Refining a minibinder against a Haemophilus ducreyi protein

The target is a conserved possible DNA repair protein from Haemophilus ducreyi.

Target sequence: MQLSTQHQDMLNQAKALYENVLRETGIRSYASNPSFGDEKEASEYCQMQLGFEEREVFGVLFWDTQNRLIRFEKLFFGTINQASIHPREIVKKALELNSSAVILTHNHPSGQVTPSQSDKQTTAKIKQACQLIDVNVLDHIIVSATDTYSFCMHQLM

Starting binder sequence: DEFKEELKEFLEIMKELIEKGDVEKFLEVFKKKYKEFKNKDIKKLKIFLRVIFRFLISKLAGEEISIEDIIDEYVN

Predicted structure:
């Protein structure tokens, strides 16, 4: 789905304001044991960031020790699989930002948000790499323009 | 209840601005309300932002969703 320049600008400005709130207040419950409400907050932000992308984009939300958002980064573009996703780039960025936790996210341009086997395998690989440097992978959230899917809420993590 | 009416009035204004693509006025109205809630109650600010985002996403995705349904989803 392609947005007009005006609508894309509105979306960009709205997510910048929400990002500021996530920096100040964080997603507190995600740090201990995510509930439905906490997952929904993260999923809404991910959807704002990636839901309208016309190609697959893999992004990472980096959080500090107080579960406040440090940064969102779009790291990989195009077909998402173990060959195109490089955990070392996520680890590198996490160390640069002094991040203690991350939420993984990517979009499905098709609108279907059910994870593929490749999505599950890639998530496991990233989780293993991050564990070695004491970075907690809190969730993987798949988004489209109309829907979201949380690995944690579906017991995949 | 008073908060719900405030959100409803605000979303009706935002609906018109989104449909017209009036970015400048959208930002003016949005930032004014953001600052207003930020000074009052951070919990209400979060609900306000989430309601606006849900509405914006729905309109941009071409979904038909009622303002009342969105507000009921987040305020109750």
């Amino acid at each position: 789905m392609q947005l007009s320049t005006q609508h894309q600008d509105m979306l960009n400005q709205a997510k910048a304001l929400y990002e500021n709130v996530l920096r100040e207040t964080g997603i507190r419950s995600y740090a201990s044991n995510p509930s439905f409400g906490d997952e929904k907050e993260a999923s809404e932000y991910c959807q704002m960031q990636l839901g309208f992308e016309e190609r697959e984009v893999f992004g990472v939300l980096f959080w500090d020790t107080q579960n406040r958002l440090i940064r969102f980064e779009k790291l990989f573009f195009g077909t998402i699989n173990q060959a195109s996703i490089h955990p070392r780039e996520i680890v590198k960025k996490a160390l640069e930002l002094n991040s203690s936790a991350v939420i993984l996210t990517h979009n499905h341009p098709s609108g279907q948000v059910t994870p593929s086997q490749s999505d599950k395998q890639t998530t496991a690989k990233i989780k293993q790499a991050c564990q070695l440097i004491d970075v907690n992978v809190l969730d993987h959230i798949i988004v489209s323009a109309t829907d979201t899917y949380s690995f944690c809420m579906h017991q995949l993590m | 209840d008073e908060f719900k009416e405030e959100l409803k009035e605000f979303l009706e204004i935002m609906k018109e601005l989104i449909e017209k693509g009036d970015v400048e006025k959208f930002l003016e109205v949005f930032k004014k309300k953001y600052k207003e809630f930020k000074n009052k109650d951070i919990k209400k600010l979060k609900i306000f932002l989430r309601v606006i985002f849900r509405f914006l996403i729905s309109k941009l995705a071409g979904e038909e969703i009622s303002i009342e349904d969105i507000i009921d989803e987040y305020v109750n």

Every structure here is a computer prediction, and every effect on binding is judged from the modelled interface rather than measured.

Round 1 tries I47T, and predicted binding is essentially unchanged from the start. Position 47 is on the binder's third helix, and neither isoleucine nor threonine keeps a lasting contact with the target, which probably explains the indifference. Binder Arg50 loses its salt bridge to target Glu41 at no evident cost. The starting design stays in place.

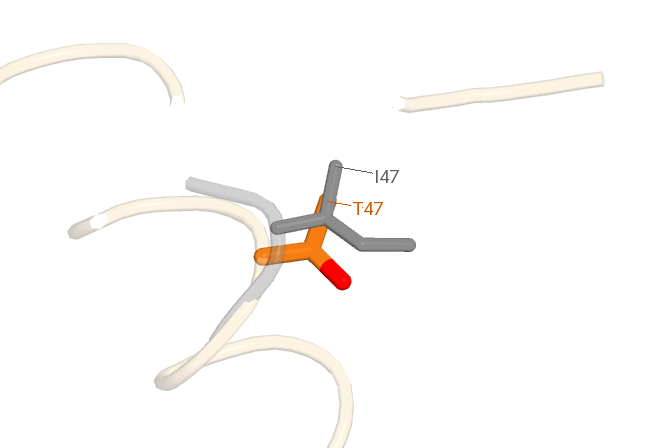
The I47T swap, with the old side chain gray and the new one orange; target residues, blue in these close-ups, are too distant to appear here. In every panel, a dashed line is a polar contact in that particular model; the text counts only contacts that most of the models share.

Round 2 makes F53T, further along the same helix, for a predicted gain. The phenylalanine lies against target Ala14, Tyr18 and Met48, whereas threonine keeps Tyr18 and Met48 and lets go of Ala14. The bridge from binder Arg50 to target Glu41 also disappears. Losing contacts does not explain an improvement, though a smaller side chain may let the helix settle more comfortably. This becomes the best design so far.

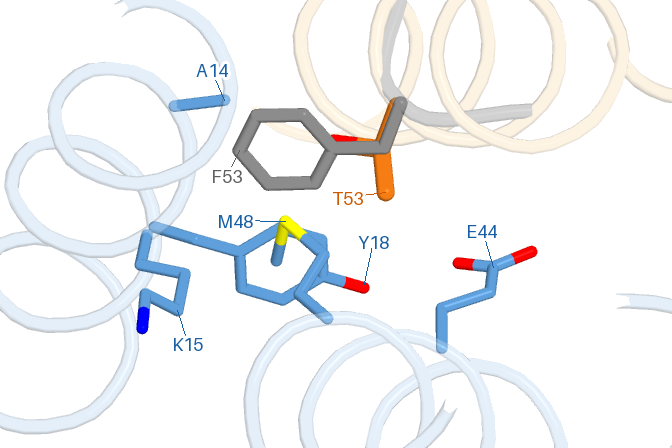
F53T beside target Ala14, Tyr18 and Met48.

In round 3, I18H on the first helix brings a large predicted loss. Binder Ile18 has a backbone hydrogen bond with target His7, but with histidine the binder can no longer be placed reliably. Histidine could in principle preserve a backbone bond, so the trouble may be that its polar ring disturbs the surrounding packing. Ile18 is kept.

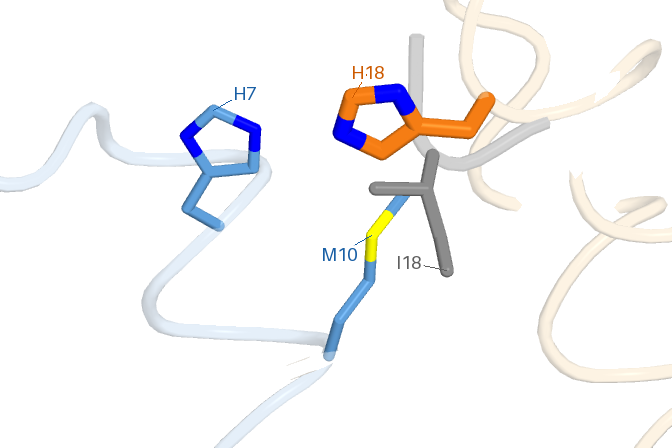
I18H with target His7 and Met10.

Round 4 combines V23P/R50Q, and the predicted loss is large. Binder Val23, early in the second helix, rests on target Gln6, Asp9 and Met10. Binder Arg50 runs along target Tyr18, Glu41 and Glu44, forming a salt bridge with the last. The variant has no trustworthy arrangement to inspect. Proline restricts the backbone and glutamine removes a charge, but this round cannot separate their effects, and the pair is dropped.

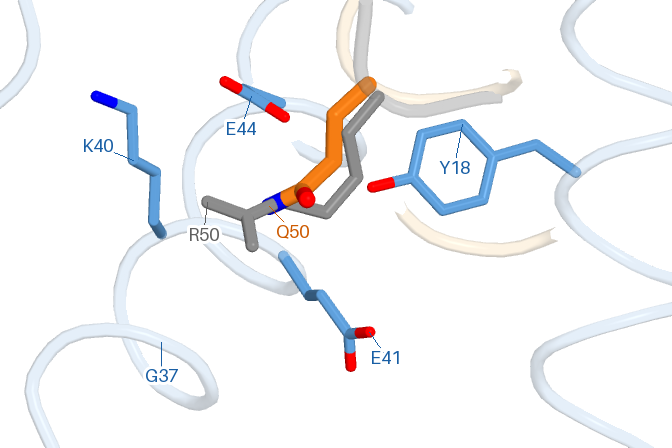
R50Q among target Tyr18, Lys40, Glu41 and Glu44.

V23L/L49Y, in round 5, also gives a large predicted loss. Both swaps enlarge a buried or closely fitted binder residue: Val23 against target Gln6, Asp9 and Met10, and Leu49, on the third helix, against target Tyr18 and Val21. Crowding at either site is plausible, but the modelled complex is too uncertain to show it. Neither swap is retained.

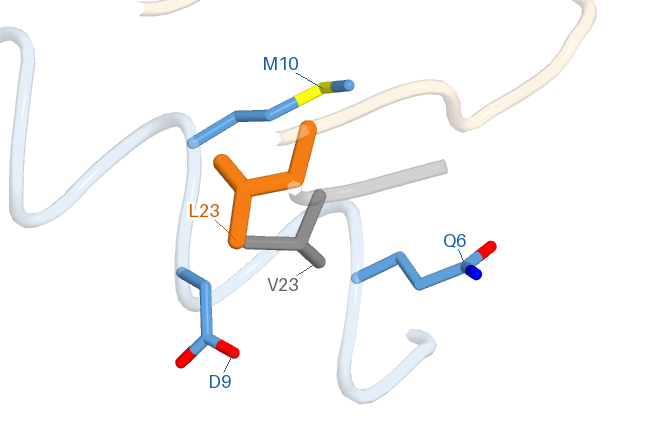
V23L next to target Gln6, Asp9 and Met10.

Round 6 introduces G21W/R50E, with a large predicted loss. Binder Gly21 is a loop residue that only grazes target Gln6 and Met10, and tryptophan puts a bulky ring where the turn may need glycine's flexibility. Glutamate at binder position 50 would face the like charges of target Glu41 and Glu44. Either could be why no dependable binding mode emerges, and both are discarded.

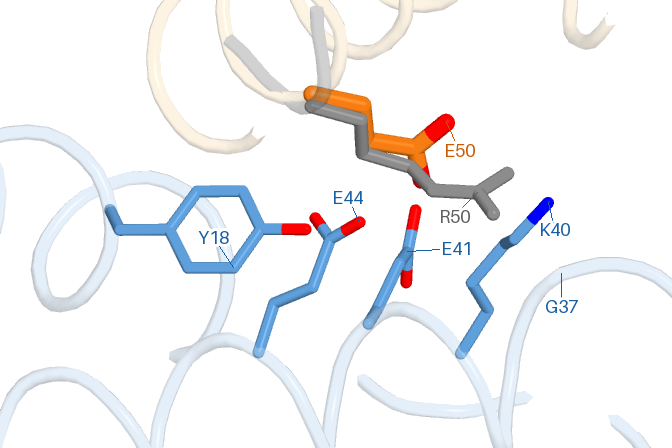
R50E with target Tyr18, Lys40, Glu41 and Glu44 around it.

Round 7 makes L60A, which alone produces a large predicted loss. Near the end of the third helix, binder Leu60 nestles against target Leu3, His7 and Phe52. Alanine's methyl group is unlikely to span that patch, and the binder's position becomes uncertain. The leucine looks like a hydrophobic anchor, and it stays.

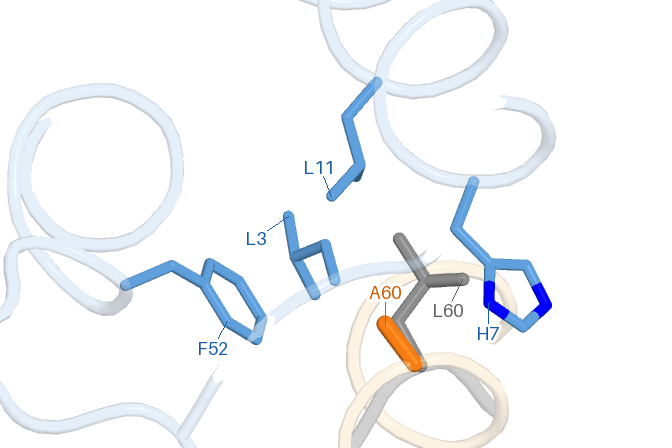
L60A facing target Leu3, His7, Leu11 and Phe52.

With D22N/I57V in round 8 comes another large predicted loss. Binder Asp22, in the loop before the second helix, only brushes target Met10, while binder Ile57 on the third helix sits against target Gln47 and Met48. Valine shortens that hydrophobic reach, and asparagine removes a charge that may steady the start of the second helix. With no credible placement for the variant, the cause remains open, and the pair is set aside.

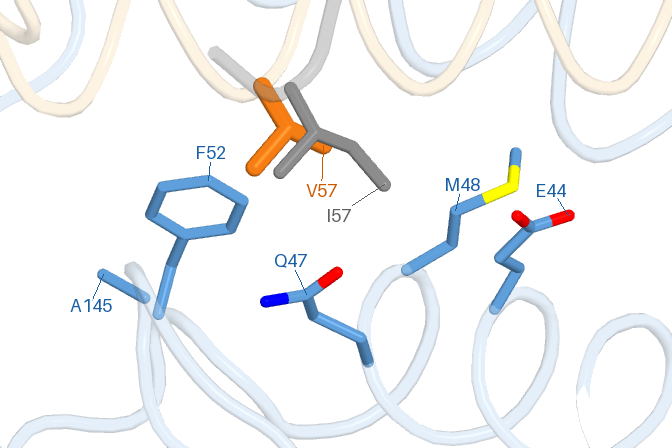
I57V near target Gln47, Met48 and Phe52.

Round 9 tests I18L, and the result is a predicted loss. Leucine leans on target Met10 in place of the backbone hydrogen bond with target His7. Binder Leu27 also reaches Met10, and binder Lys31 gains a hydrogen bond to target Gln13, but binder Val23 and Arg50 leave target Asp9 and Tyr18, respectively. Since leucine costs less than histidine, position 18 seems to favor a hydrophobic residue, preferably with isoleucine's shape. The best design so far still carries only F53T.

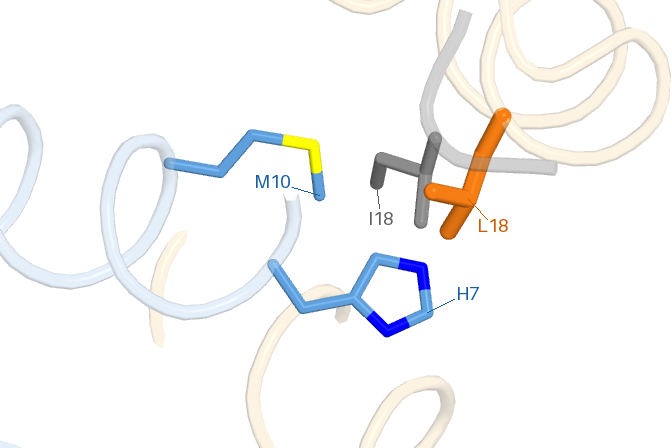
I18L alongside target His7 and Met10.

Round 10 pairs D22Q/E73R and shows a large predicted loss. On the fourth helix, binder Glu73 forms a salt bridge with target Lys40; arginine brings a like charge and scarcely meets the lysine. Binder Gln22 loses the aspartate's faint contact with target Met10. The hydrogen bond between binder Ile18 and target His7 goes too, among other shifts, while binder Arg54 gains one to target Gln47. Charge reversal is a reasonable suspect, though not isolated here, and neither swap goes forward.

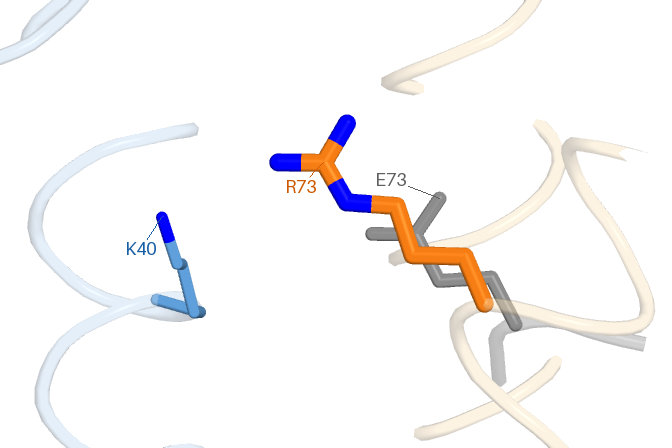
E73R and target Lys40.

In round 11, E73V by itself gives a large predicted loss. Valine cannot pair with target Lys40 and finds no other stable partner. Binder Arg54 again bonds to target Gln47, evidently without compensating. Glutamate is therefore kept at position 73, where its value may lie in the salt bridge, in the binder's own charge balance, or in suiting a helix better than valine does.

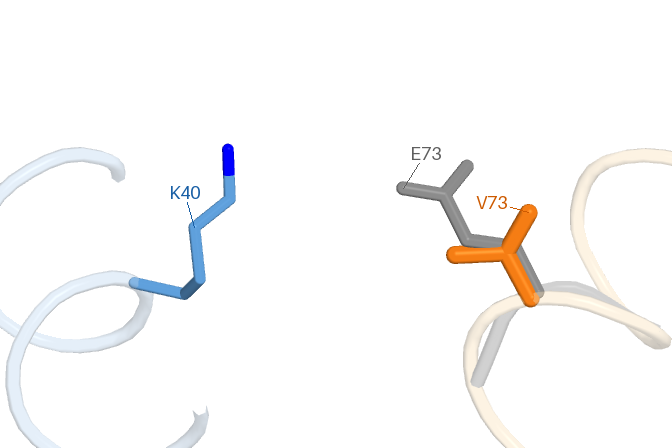
E73V shown with target Lys40.

Round 12 brings L27R/K46H and a predicted gain. On the second helix, binder Arg27 keeps the leucine's contact with target Gln13 and adds a backbone hydrogen bond with it. On the third, binder Lys46 touches target Val21, bonds to the backbone of target Gly26 and forms a salt bridge with target Glu41. Histidine stays against Val21 and instead hydrogen-bonds to target Thr25 and Glu41. Binder Tyr34 also picks up Val21.

Some contacts lapse, including the bridge from binder Glu73 to target Lys40, so that bridge alone may not explain round 11. Either swap could be responsible for the improvement, and both join Thr53 in the best design so far.

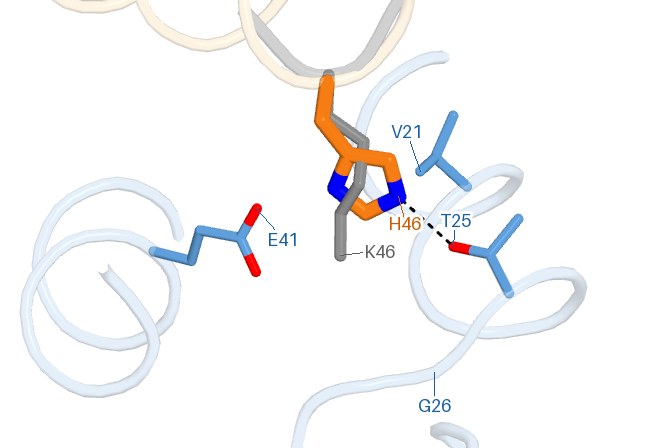
K46H amid target Val21, Thr25, Gly26 and Glu41.

F26Q, in round 13, leads to a large predicted loss. Binder Phe26 on the second helix lies against target Met10, a typically favorable pairing of an aromatic ring with a sulfur-containing side chain. Glutamine replaces that nonpolar surface with an amide, which may be why the complex is no longer well defined. The swap is rejected.

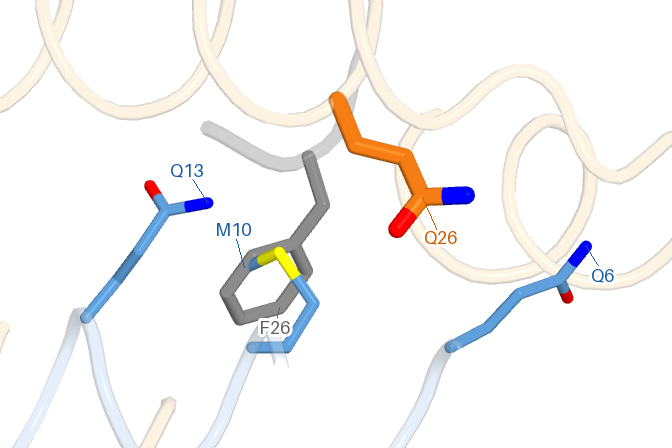
F26Q close to target Gln6, Met10 and Gln13.

Round 14 tries F26L, and again the predicted loss is large. Leucine still reaches target Met10, but its neighbors shift. Binder Phe30 trades target Ala14 for Gln13, binder Leu49 trades target Tyr18 for Leu17, and binder Ile18 loses its bond with target His7. Hydrophobicity alone seems insufficient, and the ring's size and shape may hold the helices in register. Phe26 remains.

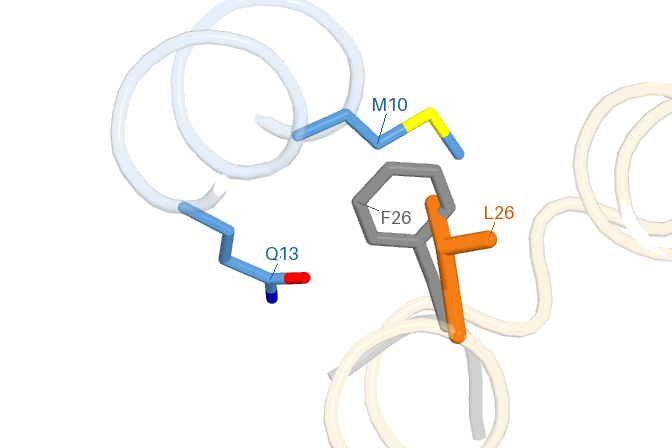
F26L with target Met10 and Gln13.

Round 15 makes H46N, at a large predicted loss. Asparagine keeps the hydrogen bond to target Glu41 but gives up the one to target Thr25 and the contact with target Val21. Binder Glu73 and Tyr74 regain target Lys40, which does not rescue the design. Both lysine and histidine reach Val21, suggesting that position 46 needs some packing surface as well as a polar group. Histidine is retained.

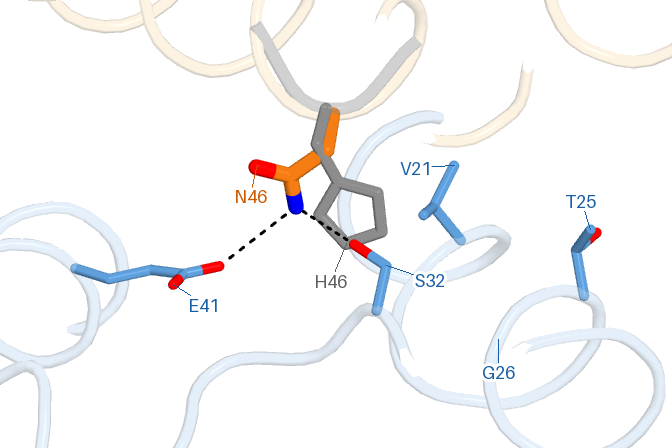
H46N near target Val21, Thr25 and Glu41.

In round 16, R50Q yields a predicted gain. Glutamine lies along target Glu41 and Glu44 as arginine does, but replaces the salt bridge with hydrogen bonds to target Glu44 and Arg28. An amide can both donate and accept, so it plausibly suits this patch of mixed charge better than either a positive or a negative residue. Binder Leu56 also recovers target Met10, and binder Glu73 and Tyr74 return to target Lys40.

Gln50 enters the best design so far. The result casts suspicion on the proline in round 4, although that design also differs at binder positions 27 and 46.

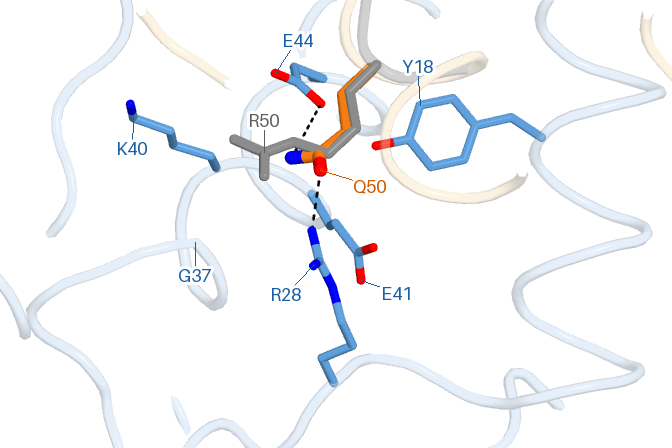
R50Q surrounded by target Tyr18, Arg28, Glu41 and Glu44.

Round 17 tests K31R/E63Q, with no appreciable predicted change. On the second helix, binder Lys31 has no persistent partner on the target, and arginine only skims target Leu17. In the loop after the third helix, binder position 63 touches target Thr146 as either glutamate or glutamine, so its charge appears unimportant. The swaps are not adopted.

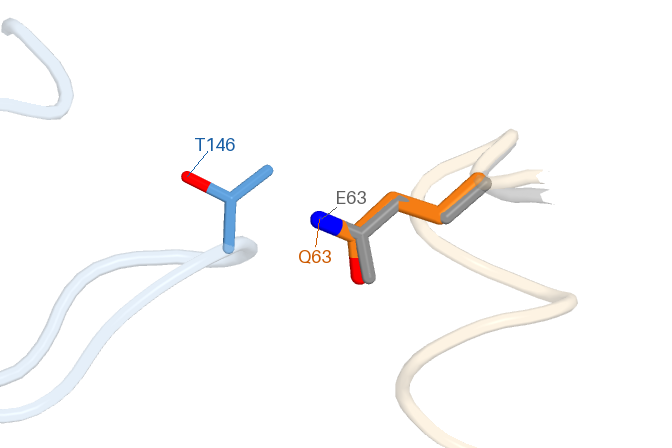
E63Q beside target Thr146.

Round 18 makes V23T/H46Y, and a large predicted loss follows. Threonine puts a hydroxyl where binder Val23 offers a methyl group near target Gln6, Asp9 and Met10. Binder His46 by now fits against target Val21 and Arg28 while bonding to target Thr25 and Glu41, an arrangement the longer tyrosine may be unable to copy. The variant cannot be positioned with any certainty, so neither swap can be singled out, and both are dropped.

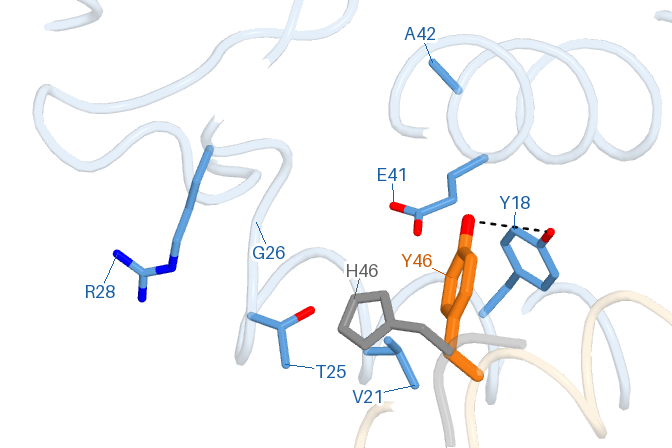
H46Y among target Val21, Thr25, Arg28 and Glu41.

The best design overall is the one from round 16, carrying L27R/K46H/R50Q/F53T. It shows a large predicted gain over the start, and its interface is modelled with confidence.

Final binder sequence: DEFKEELKEFLEIMKELIEKGDVEKFREVFKKKYKEFKNKDIKKLHIFLQVITRFLISKLAGEEISIEDIIDEYVN

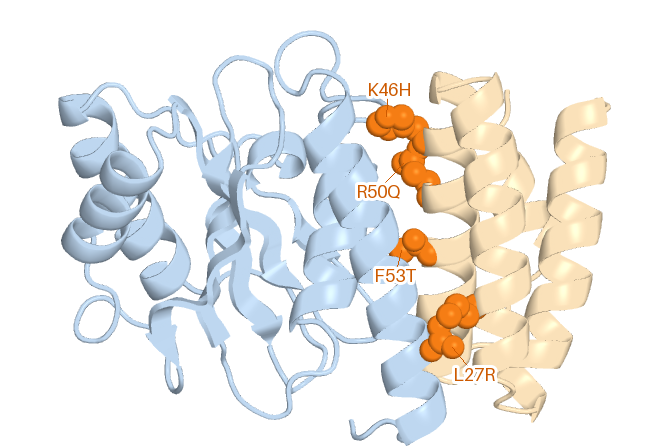
The final complex, with the target pale blue, the binder pale orange and the side chains that differ from the start as orange spheres.

The predictions favor a binder whose second and third helices lay closely fitted hydrophobic side chains across the target. The clearest needs are an aromatic ring at binder position 26 for target Met10, a leucine at 60 for target Leu3, His7, Leu11 and Phe52, and a supporting isoleucine at 18 beside target His7. Binder Val23, Leu49 and Ile57 belong to the same surface and seem worth keeping, though they are changed only in pairs. At binder position 53, facing target Tyr18 and Met48, the smaller threonine is preferred to phenylalanine.

Around target Thr25, Arg28, Glu41 and Glu44, the predictions favor side chains that can hydrogen-bond to more than one partner, namely histidine at binder position 46 and glutamine at 50. They also favor binder Glu73 opposite target Lys40. Binder Arg27 fits against target Gln13, though its contribution is never separated from that of His46. Binder positions 31, 47 and 63 tolerate the swaps tried. The changes to avoid are shrinking or reshaping the hydrophobic anchors or making them polar, shortening position 46 until it misses target Val21, and removing the acid at 73.